The binder covers a mostly helical face of a DUF6086 family protein from Streptomyces. Leucines and phenylalanines give this surface an oily middle, bordered by acidic side chains and a short polar loop. The binder is a 90-residue minibinder that lays its first and fourth helices across it. All structures and outcomes here come from computational prediction, and no binding has been measured in the laboratory.

Target sequence: MSCFFRLEGEDVWNPSNFVARLFIEEARTLARLLEVESGIGDIVDDECELSTKEFLNFTIALAERHWNTNNPTLKDLLAAVTGINCVLLDRVGQDFSGLDSECRDFWRHRMHAISRGMPQG

Starting binder sequence: DIFSFVISFFRAFLGNDDDEEEAEELAREFLSLAQSGNTAEARALARRAYRRIIRKNRQRDGSEEESEAVEQIAQFEFEQLEALIERFAQ

Predicted structure:
Amino acid sequence: MSCFFRLEGEDVWNPSNFVARLFIEEARTLARLLEVESGIGDIVDDECELSTKEFLNFTIALAERHWNTNNPTLKDLLAAVTGINCVLLDRVGQDFSGLDSECRDFWRHRMHAISRGMPQG
Amino acid sequence: DIFSFVISFFRAFLGNDDDEEEAEELAREFLSLAQSGNTAEARALARRAYRRIIRKNRQRDGSEEESEAVEQIAQFEFEQLEALIERFAQ
């Protein structure tokens, strides 16, 4: 009982349905707080479509807020979704050119560890 | 997967970036309690962490916007930990 997240026609992540719903609701909550669209569609027949333009924009907003906030509690709370989003976008070749190079390098290093727990299917 | 979200919650509880090992220990303790049917203990651990996040956030002199975001996110994550406890109890 699992969900396939799809981005640009590819299966990029195949978590359990419980993990998928947890991620979706957390990510949508963060997108609302950042006042951006998440790019995350509804789950239909155990598949969830991600709209690349909106999902990339959301992830950049997350990464920038994480990088720039002086609130360490908020920084920690943002970290999980930001890391997961980076892995998903990396799997379809997105290069994060919208981020400052130091911020981009930070997430490139961090997402290697995160990706090890994220099966593609 | 679920472990990542639980670590983030407990890392916020501990309040600094260098406590990842302690956050992992707390996450493992929470999951062990929930999975072994010790639901009251799992809930108590999660509630204590949640209350500490809220208390520390309210004592912080900072942006009201960021403070409100922290409380909303922490409340949501606590609710998800309670839902996880209920799933293991089924």

Each round makes one or more replacements in the binder and compares the result with the parent sequence, meaning the best design up to that point.

Round 1 changes Ala69 to Leu, and the calculation favors it. This position lies on the binder's fourth helix, where alanine only grazes the target's Leu33. Leucine rests against both Leu33 and Leu74 of the target, so the longer side chain probably fills a hydrophobic space that a methyl group leaves open. Leu69 joins the parent sequence.

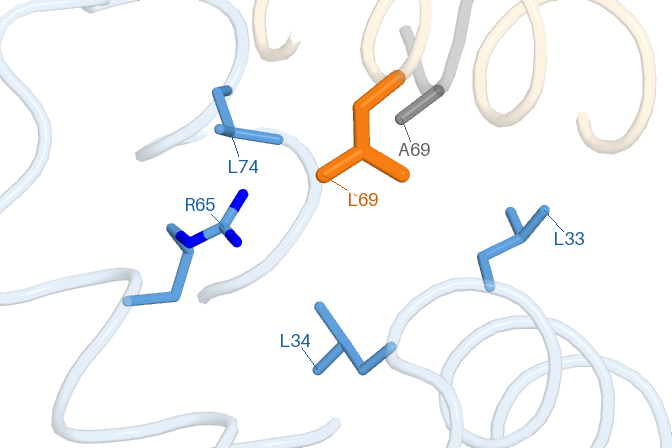
Ala69 to Leu, with the old side chain in gray, the new one in orange, and the target's Leu33, Leu34, Arg65 and Leu74 in blue. Each close-up shows one of several predicted models, with close polar atoms joined by dashes; some don't hold up in repeat predictions, and the text doesn't count them.

Round 2 combines Phe5 to Val, Arg60 to Phe, Leu69 to Ala and Phe76 to Pro, and is strongly disfavored. On the first helix, Phe5 lies against the target's Leu22, Phe23, Glu26 and Ile84, whereas valine meets Trp13 and Val19 instead. Proline, a poor fit within a helix, loses Phe76's hold on the target's Glu25, Glu26 and Thr29, and Ala69 undoes the previous gain. Phe60 spreads along the target's loop, but the set as a whole is dropped.

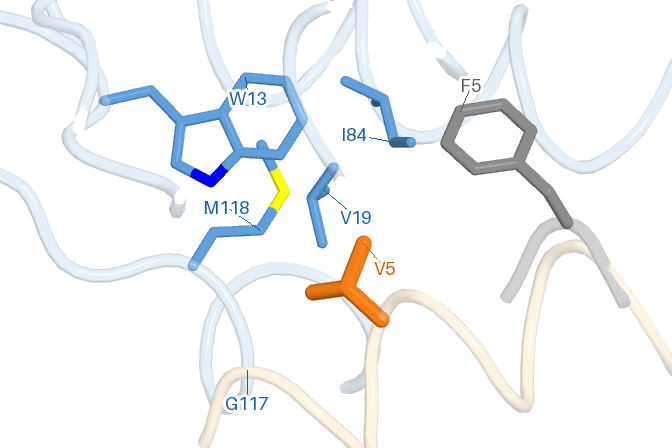
Phe5 to Val, with the old binder laid onto the new pose, near the target's Trp13, Val19 and Ile84.

In round 3, Val70 to Ala leaves the prediction about level. Valine, on the fourth helix, touches the target's Thr73 and Leu74, and alanine keeps only Leu74. The extra bulk appears dispensable, though the parent sequence stays as it is.

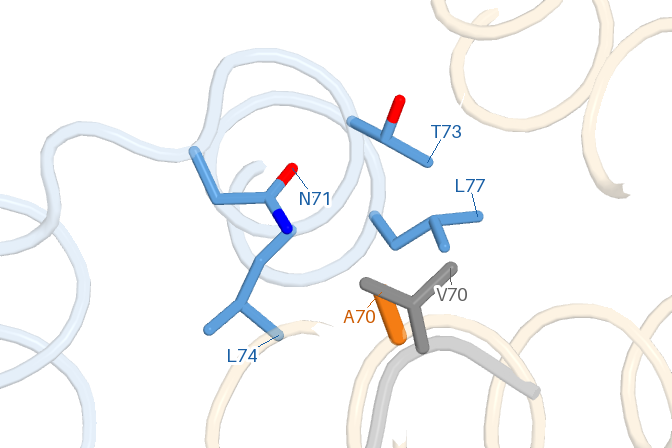
Val70 to Ala beside the target's Thr73 and Leu74.

Round 4 tries Arg60 to Leu, which is neither favored nor disfavored. From a binder loop, arginine hydrogen-bonds to the backbone of the target's Asn70 and leans on Asn71. Leucine merely brushes the target's Asn71 and Pro72, suggesting that the exposed hydrogen bond is worth little. Arg60 remains for now.

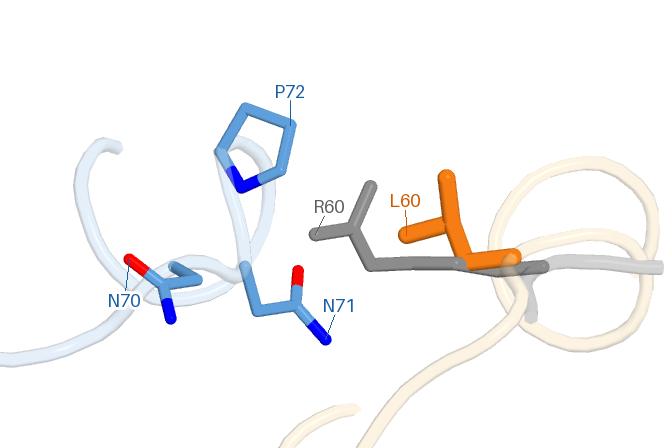
Arg60 to Leu next to the target's Asn70, Asn71 and Pro72.

Round 5 brings Phe9 to Val, Leu69 to Val and Ile73 to Asn, and the calculation disfavors them heavily. The variant cannot be placed reliably on the target, so its contacts are unknown. In the parent sequence, Phe9 has no consistent partner, while Leu69 meets the target's Leu33 and Leu74, and Ile73 meets Leu30 and Leu77. Shortening one and making the other polar plausibly spoils the fit to this leucine patch.

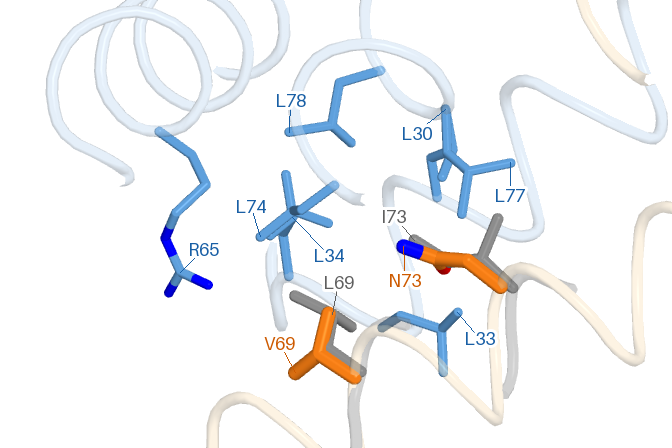
Ile73 to Asn and Leu69 to Val, with the variant laid onto the earlier pose, near the target's Leu30, Leu33, Leu74 and Leu77.

Arg60 to Thr, in round 6, makes no appreciable difference and is not kept. Threonine gives up arginine's contacts with the target's loop, while the binder's Ser8 gains a hydrogen bond to the backbone of the target's Asp76. Position 60 again looks tolerant.

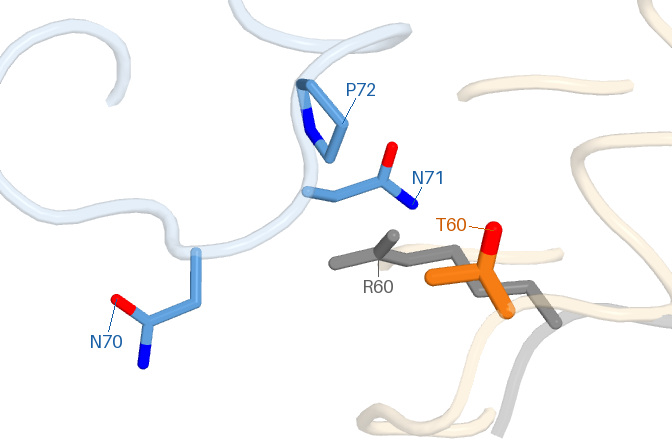
Arg60 to Thr near the target's Asn70, Asn71 and Pro72.

Round 7 joins Asn16 to Pro, Arg60 to Leu, Glu66 to Asp and Arg87 to His, a combination the calculation favors. On the fourth helix, Asp66 retains glutamate's hydrogen bond to the target's Thr69 and its contact with Leu74, and adds a salt bridge to Arg65. Pro16, in a loop, lets go of the target's Pro72, His87 stays against the target's Phe18, and Leu60 was neutral alone. The salt bridge is an attractive explanation, although it is not tested separately. All four replacements are carried forward.

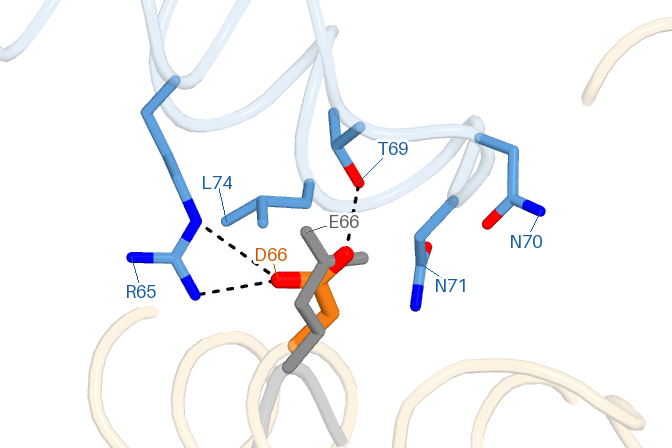
Glu66 to Asp among the target's Arg65, Thr69 and Leu74.

In round 8, Arg11 to Gln is disfavored. Both side chains reach from the first helix to the target's Asp76, and glutamine removes a positive charge from near the target's Arg110. That might seem helpful, but attraction to Asp76 perhaps outweighs the repulsion. Arginine stays.

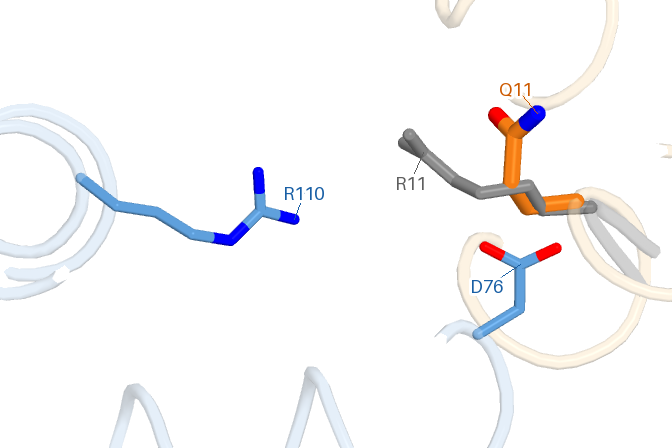
Arg11 to Gln near the target's Asp76 and Arg110.

The calculation disfavors round 9, made of Gly62 to Val, Glu77 to Val and Gln80 to Leu. Val62 gives a binder loop new contact with the target's Asn70 and Asn71, and Val77 removes a negative charge from beside the target's Glu26. Leu80, on the fourth helix, lies against the target's Glu25 and Glu26 but cannot make glutamine's hydrogen bond to Glu25. Covering carboxylates with an oily group may be the cost.

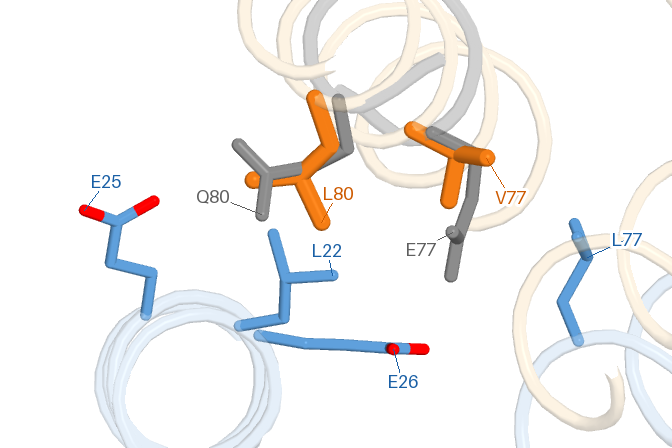
Gln80 to Leu and Glu77 to Val facing the target's Glu25 and Glu26.

Round 10 tests Asp1 to Glu, Arg11 to Val, Ala12 to Val and Gln80 to His, and is disfavored by a wide margin. Glu1 loses touch with the target's Val19, and Val11 with Asp76. Yet Val12 adds the target's Asp76 to alanine's contact with Leu77, and His80 hydrogen-bonds to both Glu25 and Glu26. Losing Arg11 probably contributes, as round 8 suggests, but the contacts hardly explain so large a fall.

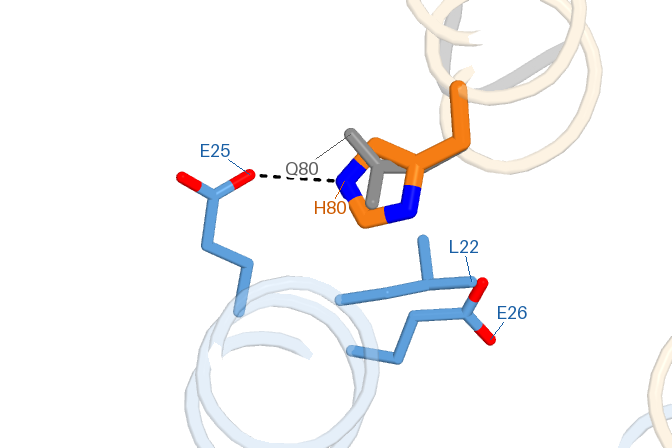
Gln80 to His beside the target's Leu22, Glu25 and Glu26.

With Asp1 to Ser, Ser4 to Ile and Ser8 to Ala, round 11 comes out roughly even. Ile4 extends from the first helix to the target's Ile84 and Ile114, Ser1 loosens the contact with Val19, and Ala8 remains marginal. The binder's Arg11 also forms a salt bridge with the target's Asp76. Gains and losses may cancel, and the parent sequence is retained.

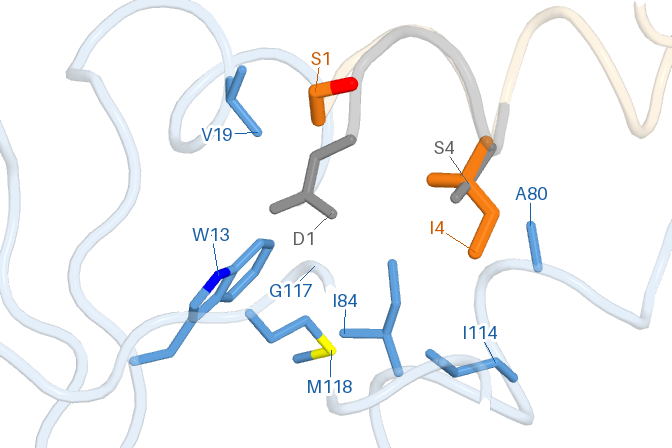
Asp1 to Ser and Ser4 to Ile near the target's Val19, Ile84 and Ile114.

Round 12 puts together Gly62 to Val, Val70 to Ala and Leu84 to Ile, and is favored by the calculation. Val62 again meets the target's Asn70 and Asn71, and Ala70 again keeps Leu74 while releasing Thr73, which the binder's Asn57 now touches. The binder's Ile84 adds the target's Leu22 to leucine's contact with Phe18, and the binder's Phe9 gains the target's Phe23. Since Ala70 was neutral alone and Val62 was part of a disfavored set, the benefit may depend on the combination. All three enter the parent sequence.

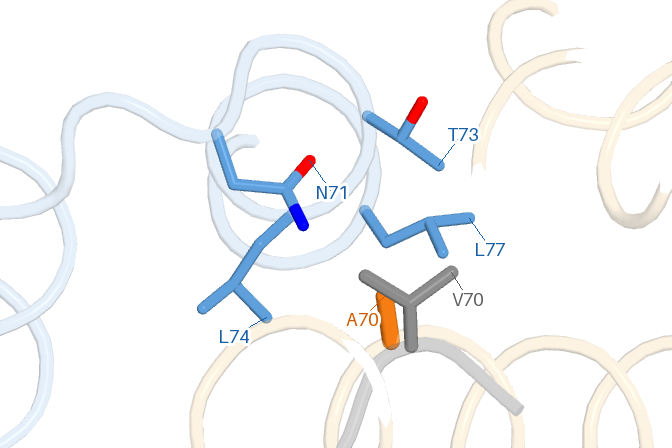
Val70 to Ala near the target's Asn71, Thr73, Leu74 and Leu77.

Round 13, with Phe9 to Tyr, Ile73 to Thr, Phe76 to Leu and Gln80 to Pro, is sharply disfavored. Phe9 by now nestles among the target's Phe23, Glu26, Ala80, Val81 and Ile84. Tyrosine keeps only Glu26, perhaps because its hydroxyl is unwelcome in that largely nonpolar pocket. Thr73 loses the target's Leu30, Leu76 moves from the glutamates toward Leu33, and Pro80 forfeits a hydrogen bond to Glu26 while likely straining the helix. Any of these could be responsible.

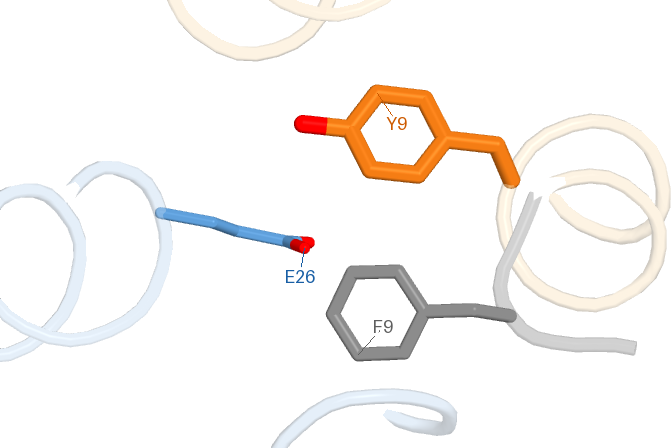
Phe9 to Tyr, with the old binder laid onto the new pose, beside the target's Glu26.

Ser4 to Ile, Gln59 to Gly and Gln80 to Leu make up round 14, which the calculation disfavors. Ile4 reaches the target's Ile84, and position 59, on the third helix, stays out of contact. Leu80 trades a hydrogen bond to the target's Glu26 for simple contact, echoing round 9. The first helix also changes partners: its Phe5 leaves the target's Trp13 and Val19 for Phe23 and Glu26, and its Phe9 loses Phe23.

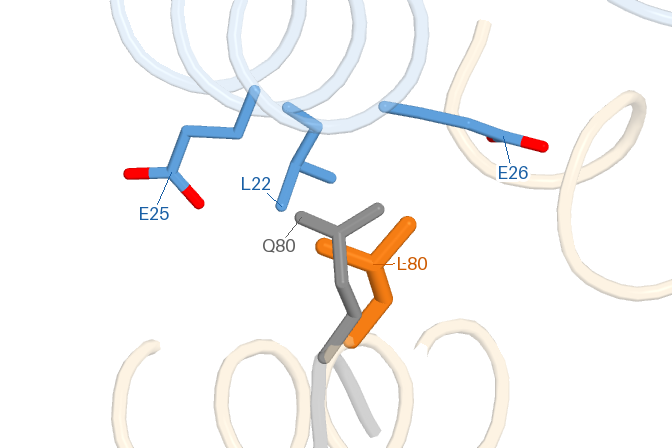
Gln80 to Leu against the target's Glu25 and Glu26.

In round 15, Asp1 to Ser is disfavored on its own. The terminal aspartate has no lasting target partner here, and serine only skims the target's Trp13, Val19 and Gly117, so local contacts explain little. The binder's Phe5 and Phe9 shift as in round 14, which may matter more. Asp1 is retained.

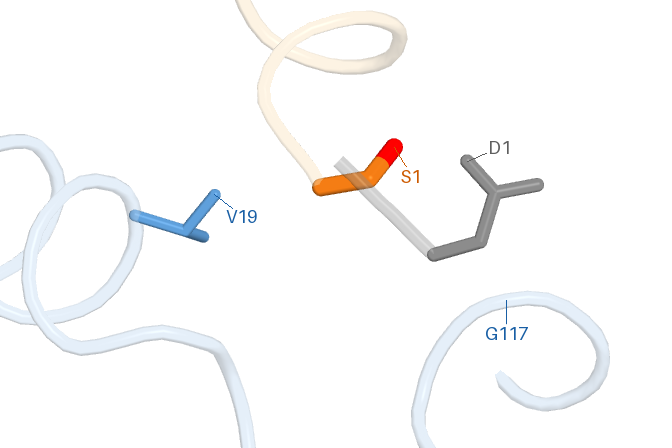
Asp1 to Ser, with the old binder laid onto the new pose, near the target's Val19 and Gly117.

Round 16 introduces Lys56 to Arg, Ser67 to Ala, Ala70 to Val and Glu77 to Gln, and the calculation disfavors the set. Positions 56 and 67 stay on the fringe of the target's Thr73 and Asn71, respectively. Val70 adds the target's Thr73 and Leu77, and Gln77 turns repulsion from Glu26 into a hydrogen bond. These apparent gains do not account for the outcome, but the same shift of the binder's Phe5 and Phe9 recurs.

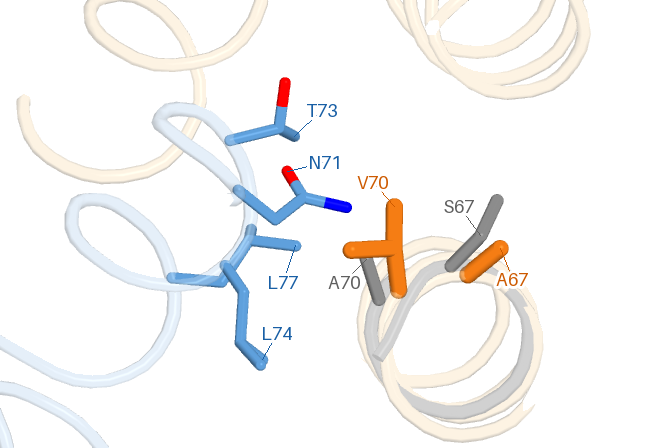
Ala70 to Val and Ser67 to Ala near the target's Asn71, Thr73, Leu74 and Leu77.

The best design overall is that of round 12, which is strongly favored over the start and has a confidently predicted interface. It carries Pro16, Leu60, Val62, Asp66, Leu69, Ala70, Ile84 and His87.

Final binder sequence: DIFSFVISFFRAFLGPDDDEEEAEELAREFLSLAQSGNTAEARALARRAYRRIIRKNRQLDVSEEDSELAEQIAQFEFEQLEAIIEHFAQ

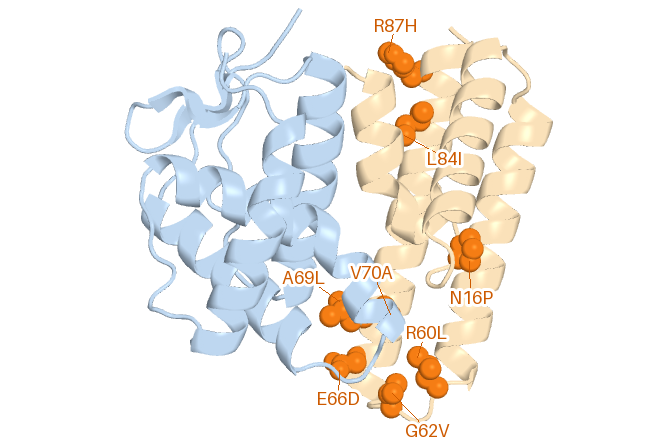
The final complex, with the target in pale blue, the binder in pale orange, and side chains that differ from the start as orange spheres.

For this target, the predictions favor a hydrophobic center supplied by two binder helices. On the fourth, Leu69 and Ile73 cover the target's Leu30, Leu33, Leu74 and Leu77, Phe76 lies over Glu25, Glu26 and Thr29, and Ile84 meets Phe18 and Leu22. On the first, Phe5 and Phe9 occupy the region around the target's Trp13, Leu22, Phe23 and Val81. At the rim, the favored design offers acidic side chains at 65 and 66 to the target's Arg65, and a hydrogen-bonding Gln80 to its glutamates. Binder positions 60 and 70 tolerate smaller residues.

The predictions argue against replacing the binder's Arg11 with glutamine or Asp1 with serine alone. They also disfavor designs that shrink the central side chains or make them polar, put proline in the fourth helix, or place leucine at 80, although most of that evidence comes from combined replacements. Added contacts are not enough in themselves, as several disfavored designs gain them while the binder's Phe5 and Phe9 change partners.